Interviewer: What is the target, and where does the binder sit?

Designer: It is FlgN, a bacterial flagellar protein. The site runs along several of its helices, mixing hydrophobic and polar side chains. All structures and outcomes here are computed, not measured.

Interviewer: The target sequence is MISEKLLDALNGLENSYQKLIELASLKKEAILINNYDELVKITGLEQKCANDIAAAEKERARTVQTFLKEKGLPADTGLNTLIKGGYVAGDNAAAIAAVRQRLIGLTGELKKKNDENNRLIASSREVIEKSLEFVKGKIGALNSKSPLAGTGAYSNIKKTGPKSAQPRPENLDSSLLDFIV

The starting minibinder is MSLAEKLLKAYEEIKKYFKKEVKEILKELGLDSEELEKRILEAYEKEFKKKVLLIKVEETNDIIDNIAETIEKW

Predicted structure:
């Protein structure tokens, strides 16, 4: 009973983490080519997978807690302790231990891919933020009477035309920028 | 409310100021054109929405990292 329900939950988790790893690879590609439409789609799929993982984890936790109560074990007894202690008996015990080990490997791989994507996202954000400052700087330089010019919302001294804006966003409409200049 | 949602709400308030500033600048330059005003605002909005999207991606990455970290505690 516990071993079947537990194995089913762990298998569902494995499938969801494998999907997240695939999505992380596709996300890297979308970030590198500035495909924001694809990035929206991938992020939505990641959120669905996270919801599926939360549901599977909830079922796993409920199954373990019912078992802990039946055995009179502390409520904070971990799954690893149950496996090492021999409390998961029967034909599924080896499968449960194996899936848990694979899950540890999958989450490690996902963490590595996610860390790389976070660095790429930070770089992309910096470019976009400089593009926004460039547009605001052009508007502010043209209109010194702006109510925002004296507040620090954007600075007349911090002009966006200098070398600090060297990495220009590729997606900004250059004809509109030419008009502003 | 998430940072991404807060930024979209703040943009709606800031948008009024940018529209007013752009209109005043175009009028001073003798370029009082609704089409030019529209194109300037659309370019800014396009870039701002990219920023919001990347913040949402980062928020989603944080959720995924938190979920993945719980497995070693099992």
């Amino acid at each position: 009973m516990i071993s079947e329900k537990l194995l089913d939950a762990l298998n569902g988790l494995e499938n969801s983490y494998q999907k997240l790893i695939e999505l992380a690879s596709l996300k890297k590609e979308a970030i590198l080519i500035n495909n924001y439409d694809e990035l929206v789609k991938i992020t939505g799929l990641e959120q669905k997978c996270a919801n599926d993982i939360a549901a599977a984890e909830k079922e796993r936790a409920r199954t373990v807690q019912t078992f802990l109560k039946e055995k009179g074990l502390p409520a904070d007894t971990g799954l690893n302790t149950l496996i090492k202690g021999g409390y998961v008996a029967g034909d599924n015990a080896a499968a449960i231990a194996a899936v848990r080990q694979r899950l540890i490997g999958l989450t490690g791989e996902l963490k590595k891919k996610n860390d790389e994507n976070n660095r790429l996202i930070a770089s992309s954000r910096e470019v976009i933020e400089k593009s926004l400052e460039f547009v605001k700087g052009k508007i502010g330089a043209l209109n010194s009477k702006s109510p925002l010019a004296g507040t620090g919302a954007y600075s007349n001294i911090k002009k966006t035309g200098p070398k600090s804006a060297q990495p220009r966003p590729e997606n900004l409409d250059s004809s509109l920028l030419d008009f502003i200049v | 409310m998430s940072l991404a949602e807060k930024l979209l709400k703040a943009y709606e308030e800031i948008k009024k100021y940018f529209k007013k500033e752009v209109k005043e600048i175009l009028k001073e330059l003798g370029l009082d054109s609704e089409e030019l005003e529209k194109r300037i605002l659309e370019a800014y909005e396009k870039e701002f929405k990219k920023k919001v999207l990347l913040i949402k991606v980062e928020e989603t990455n944080d959720i995924i990292d938190n979920i993945a970290e719980t497995i070693e505690k099992w």

How does it make contact?

Designer: Mostly through its second helix. Each candidate is compared with the parent sequence, the best so far, and replaces it only by improving on it.

Interviewer: Are the binder mutations Phe18→Gly, Ala43→Arg and Leu54→Pro likely to hurt?

Designer: Yes, predicted binding is far worse, with no reliable pose. Binder Leu54 normally nestles against target Tyr36, Ile121 and Ile128, while the other two make no lasting contact. Proline and glycine both destabilize helices, a plausible cause.

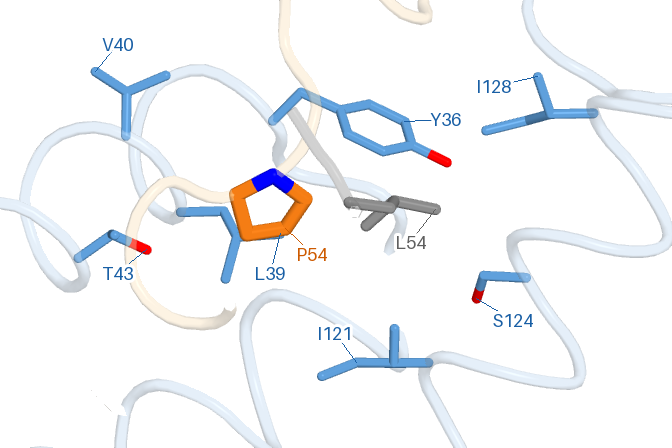
Leu54→Pro is overlaid on the parent's pose near target Tyr36, Ile121 and Ile128, with the old side chain gray, the new orange and target residues blue. The close-ups each come from a single predicted structure, whose polar contacts are dashed; the text follows the consensus of the predictions, so the two can differ.

Interviewer: Would Val57→Ala strengthen the grip?

Designer: Yes, the modelled grip strengthens, making this the parent sequence. Valine leans on target Ile121, whereas alanine meets target Leu39 and forms a backbone hydrogen bond with target Lys27. The pose shifts, suggesting that a smaller side chain lets the helix settle better.

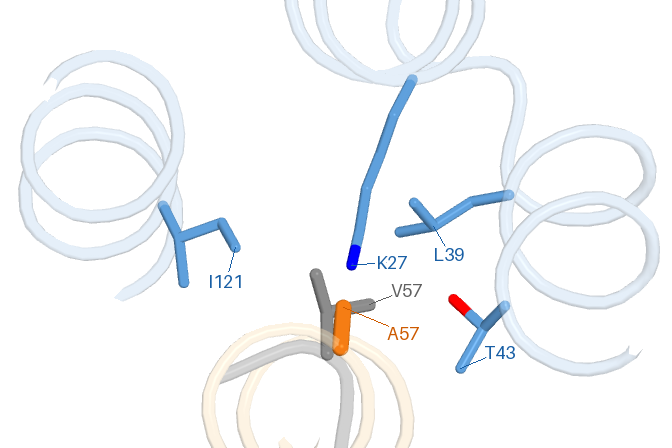
Val57→Ala is shown with target Lys27, Leu39 and Ile121.

Interviewer: My colleague thinks a candidate with Phe48→Pro, Ile55→Leu and Ile67→Val binds more poorly. Is that true?

Designer: Yes, much more poorly in the prediction. Binder position 55 loses target Arg125, and position 67 trades target Ala50 for Tyr17, Ile53 and Glu57 as the binder moves. A mid-helix proline is my suspect, though it isn't tested alone.

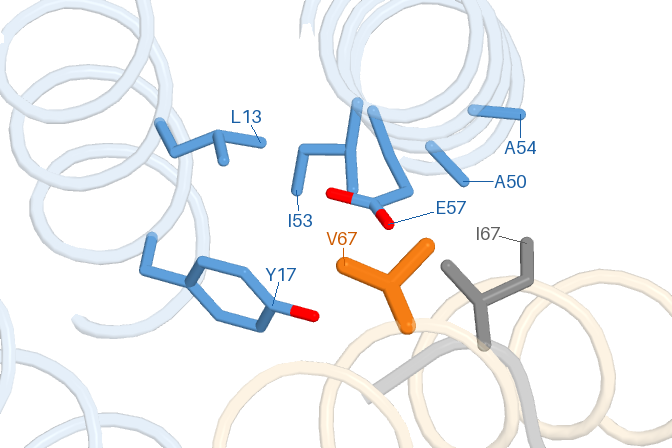
Ile67→Val is shown with target Tyr17, Ala50, Ile53 and Glu57.

Interviewer: Suppose Lys46→Ser, Leu53→Ile and Asn61→Ser were present. Would the binder be poorer?

Designer: No, it is predicted to be about as good, so the parent stays. Binder Ser61 keeps the hydrogen bond to target Lys27 but loses the one to Asn118. Binder Ile53 still covers target Tyr36 and Val40, adding Leu39. Position 46 has no stable contact either way.

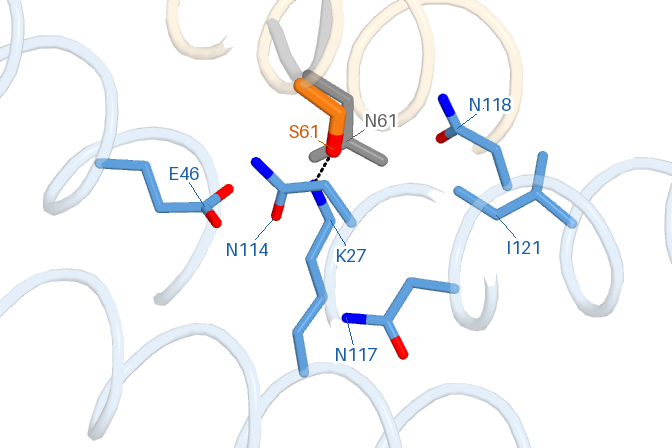
Asn61→Ser is shown with target Lys27, Asn114 and Asn118.

Interviewer: Is Ile67→Gln likely to hurt?

Designer: No, the computed interaction hardly changes. Glutamine still rests on target Ala50, hydrogen-bonds to its backbone and reaches target Ile53, so this position apparently tolerates a polar group.

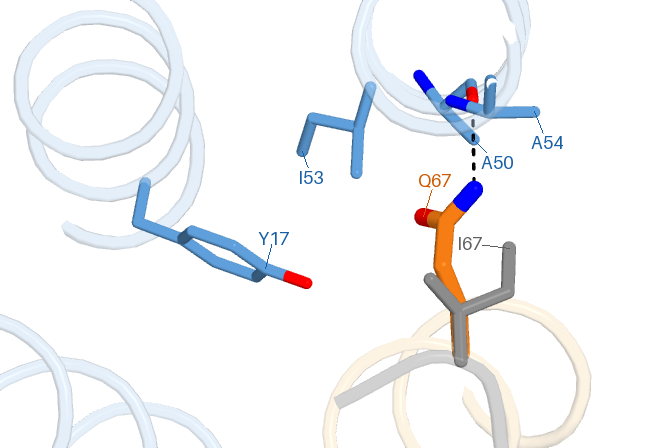
Ile67→Gln is shown with target Ala50 and Ile53.

Interviewer: Would Ala43→Val, Leu54→Glu and Ala57→Glu tighten the grip?

Designer: No, the predicted grip weakens drastically, and no dependable pose emerges. Binder position 43 has no regular contact in the parent, but 54 and 57 sit against target Ile121 and Leu39, respectively. Burying two carboxylates there is probably costly.

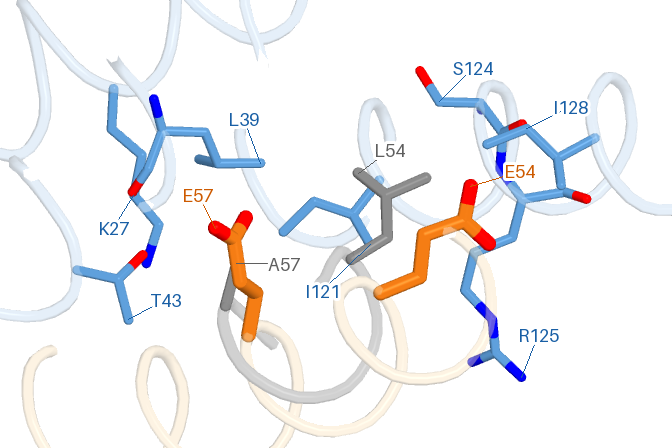
Leu54→Glu and Ala57→Glu are overlaid on the parent's pose near target Lys27, Leu39 and Ile121.

Interviewer: Is my colleague right that Glu28→His, Leu36→Val and Ala57→Asp give poorer binding?

Designer: Yes, far poorer as modelled. Binder Asp57 forms a salt bridge with target Lys27 but loses Leu39 and approaches target Glu46, a like charge. The other two positions contribute little contact. The pose shifts, and the binder's first helix loses packing on target Ile139 and Leu142.

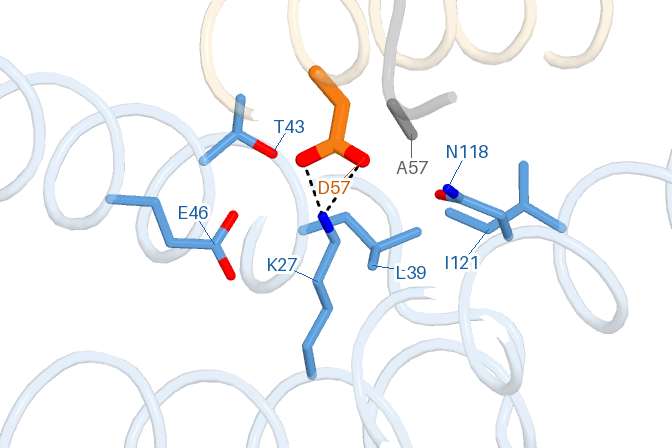
Ala57→Asp is shown with target Lys27, Leu39 and Glu46.

Interviewer: With Phe48→Tyr, Glu58→His and Ile71→Tyr, would the binder be poorer?

Designer: No, predicted binding is about the same. Binder Tyr48 rests more fully on target Leu132, and Tyr71 adds hydrogen bonds to target Glu57 and Arg100. Binder His58 gives up the salt bridge to target Arg125, so gains and losses may cancel.

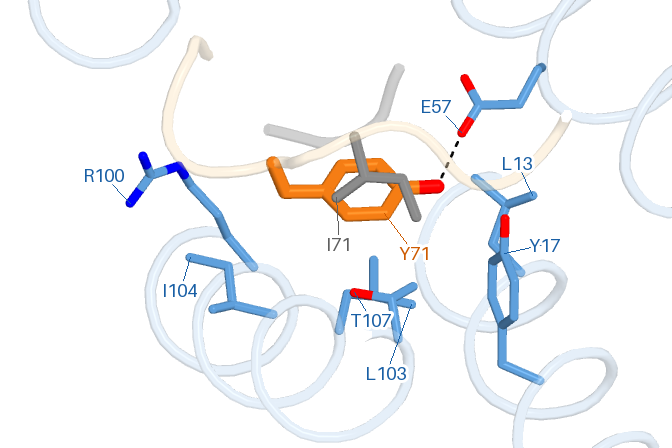
Ile71→Tyr is shown with target Tyr17, Glu57 and Arg100.

Interviewer: Is Leu53→Lys likely to hurt?

Designer: No, the interaction is expected to stay much the same, despite a shifted pose. Lysine covers target Tyr36 and Val40 as leucine does, presumably with its hydrocarbon stem.

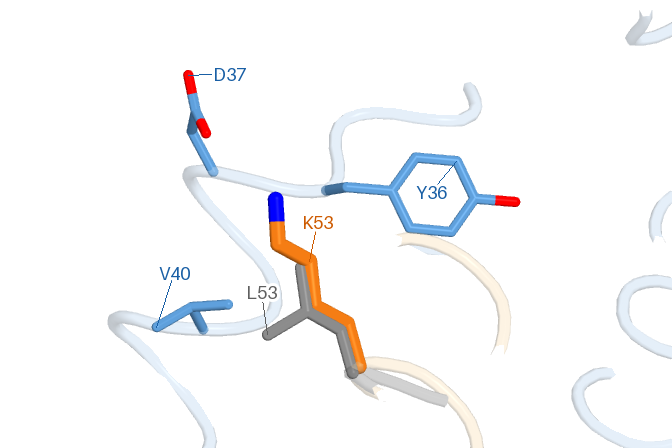
Leu53→Lys is shown with target Tyr36 and Val40.

Interviewer: Would Ile55→Ala, Lys56→Glu and Glu58→Tyr strengthen the grip?

Designer: No, the computed grip is much weaker. Binder Ala55 no longer reaches target Arg125, Tyr58 touches it without a salt bridge, and position 56 loses its faint contacts. The first helix also slips off target Ile139. The histidine candidate tolerates losing that bridge, so that loss is probably not the whole explanation.

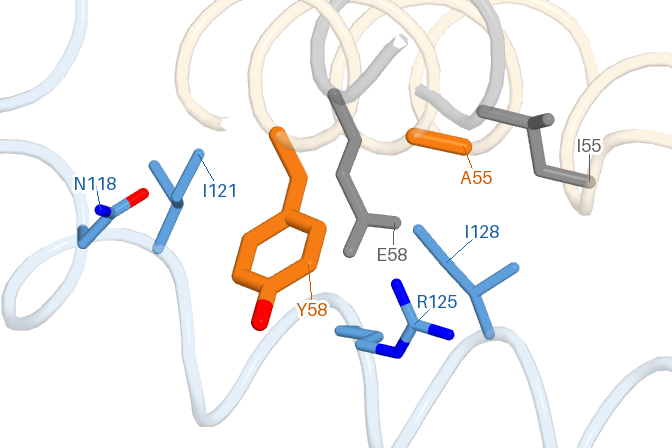
Glu58→Tyr and Ile55→Ala are shown with target Ile121, Arg125 and Ile128.

Interviewer: My colleague expects poorer binding from Tyr44→Trp, Lys51→Phe and Ile55→Leu. Do you?

Designer: No, predicted binding is comparable. Binder Phe51 exchanges a salt bridge with target Glu129 for broader packing from Arg125 to Leu132. Binder Trp44 only grazes target Leu132, while Leu55 keeps target Arg125.

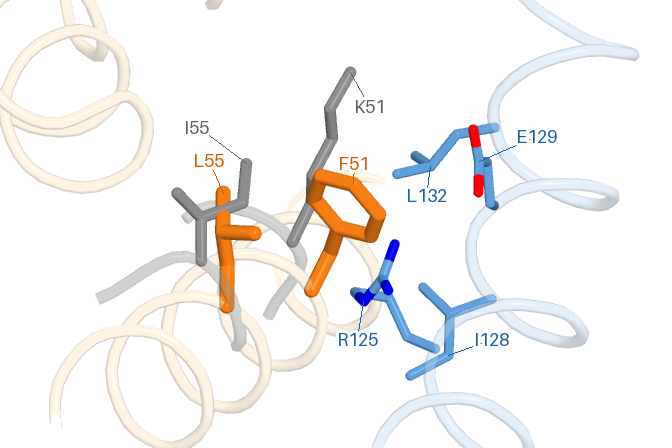
Lys51→Phe and Ile55→Leu are shown with target Arg125, Glu129 and Leu132.

Interviewer: Suppose we have Leu54→Tyr, Asn61→Asp and Ile67→Trp. Is that a poorer binder?

Designer: Yes, a far poorer one by prediction, without a trustworthy pose. The large rings may crowd target Ile121 and Ala50, and aspartate cannot donate hydrogen bonds as binder Asn61 can beside target Asn118. Their effects can't be separated.

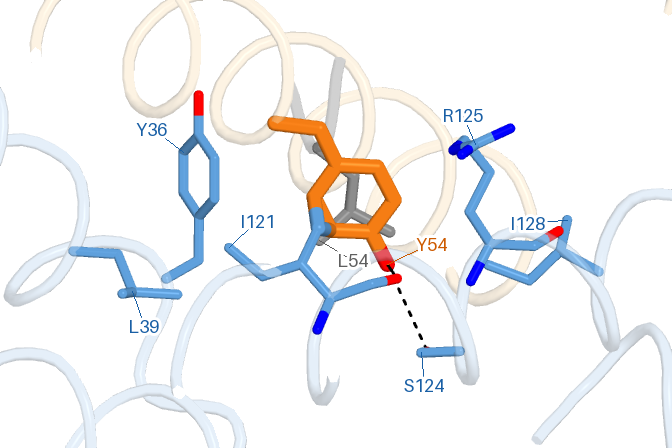
Leu54→Tyr is overlaid on the parent's pose near target Tyr36, Ile121 and Arg125.

Interviewer: Are Ile25→Ala, Lys50→Trp and Trp74→Asn likely to hurt?

Designer: No, together they are predicted to help, and this becomes the parent sequence. Binder Trp50 keeps lysine's contacts with target Tyr36 and Ile128, spreads onto Ile31 and Leu39, and hydrogen-bonds to Asn34. Binder Ala25 keeps target Ile139, adding Leu142 and a backbone hydrogen bond to Asn143. Binder Asn74 sheds packing on target leucines but still bonds to target Glu57. No single mutation can take the credit.

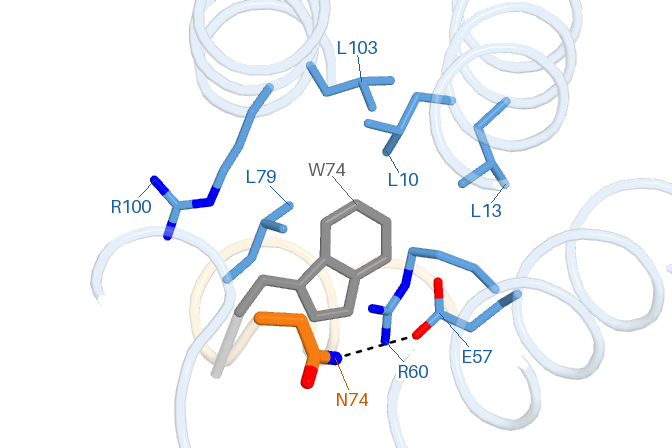
Trp74→Asn is shown with target Leu13, Glu57, Arg60 and Arg100.

Interviewer: Would Trp50→Lys, Lys51→Leu and Thr70→Ser strengthen the grip?

Designer: No, modelled binding stays roughly where it is. Binder Lys50 retains only target Tyr36 and Ile128, Leu51 loses the bridge to target Glu129 but meets Arg125, and Ser70 loses a marginal contact. The contacts don't explain why this costs so little.

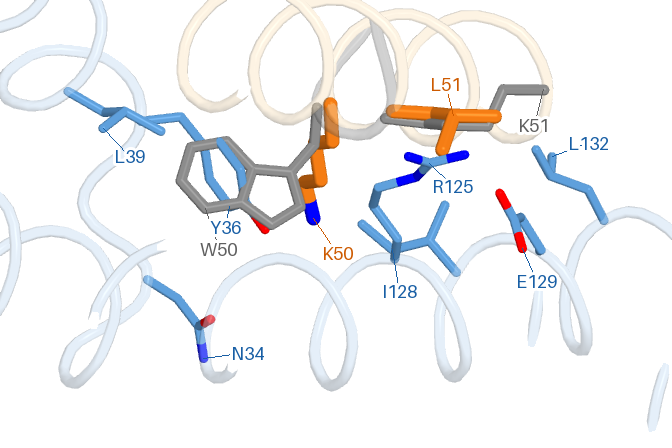
Trp50→Lys and Lys51→Leu are shown with target Tyr36, Arg125, Ile128 and Glu129.

Interviewer: Is my colleague right that Ile14→Glu, Lys51→Leu and Thr60→Ile bind more poorly?

Designer: No, predicted binding is stronger, giving a new parent sequence. Binder position 14, previously without a regular partner, gains a salt bridge to target Lys136. Binder Leu51 again lies against target Arg125 and Glu129. Binder Ile60 keeps target Thr43 and Glu46 but loses a hydrogen bond to Gln47. The new bridge may help, but it isn't isolated.

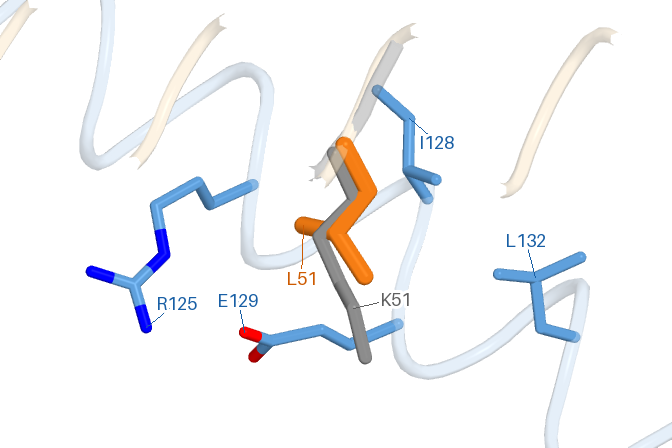
Lys51→Leu is shown with target Arg125 and Glu129.

Interviewer: With Leu31→Gln, Trp50→Lys and Glu72→Lys, would the binder be poorer?

Designer: No, it is expected to be about as good, and the parent stays. Binder Gln31 and Lys72 only brush the target. Position 50 again gives up target Ile31, Asn34 and Leu39, so tryptophan's extra contacts seem dispensable.

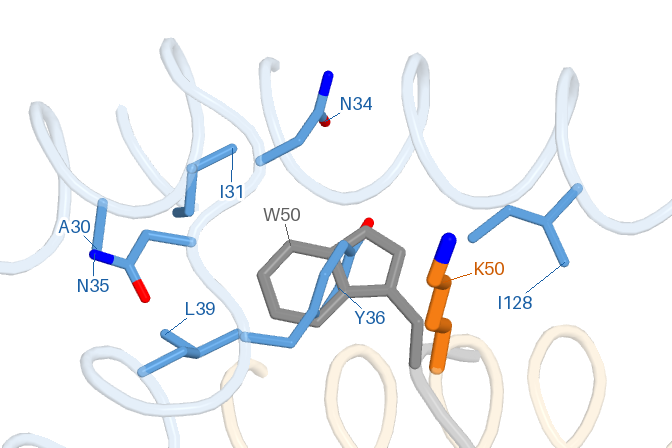
Trp50→Lys is shown with target Ile31, Asn34, Tyr36 and Leu39.

Interviewer: Which design is best overall?

Designer: The one carrying Ile14→Glu, Ile25→Ala, Lys50→Trp, Lys51→Leu, Val57→Ala, Thr60→Ile and Trp74→Asn. It is predicted to bind far better than the starting design, with a confidently modelled interface.

Its sequence is MSLAEKLLKAYEEEKKYFKKEVKEALKELGLDSEELEKRILEAYEKEFKWLVLLIKAEEINDIIDNIAETIEKN

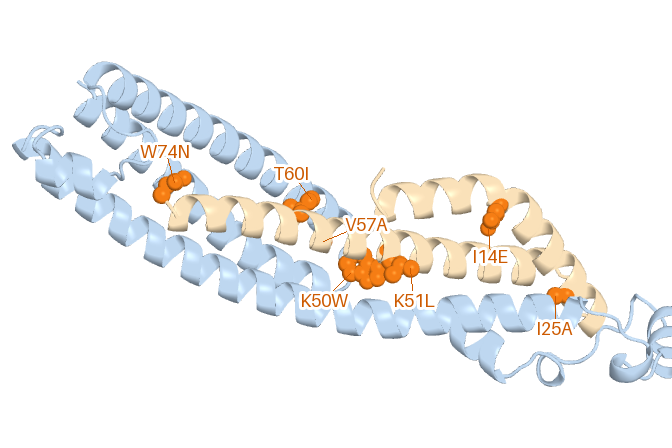
The whole final complex shows the target in pale blue, the binder in pale orange and the changed side chains as orange spheres.

Interviewer: So what does this target want?

Designer: The predictions favor an intact second helix with leucine at binder position 54, against target Ile121, and a small alanine at 57, beside target Leu39 and Lys27. Alanine there is the only gain traced to one mutation. Position 61 suits a neutral hydrogen-bonding side chain, and 55 a bulky aliphatic one against target Arg125.

The best model also uses binder Tyr44 and Ile64 for hydrophobic packing, while its first helix places Ala25 against target Ile139 and Glu14 beside target Lys136. Binder positions 50, 51 and 53 accept either lysine or a hydrophobic residue, and 67 accepts glutamine.

The predictions argue against prolines in the second helix, acids at 54 or 57, and tyrosine at 54, although each appears only alongside other mutations.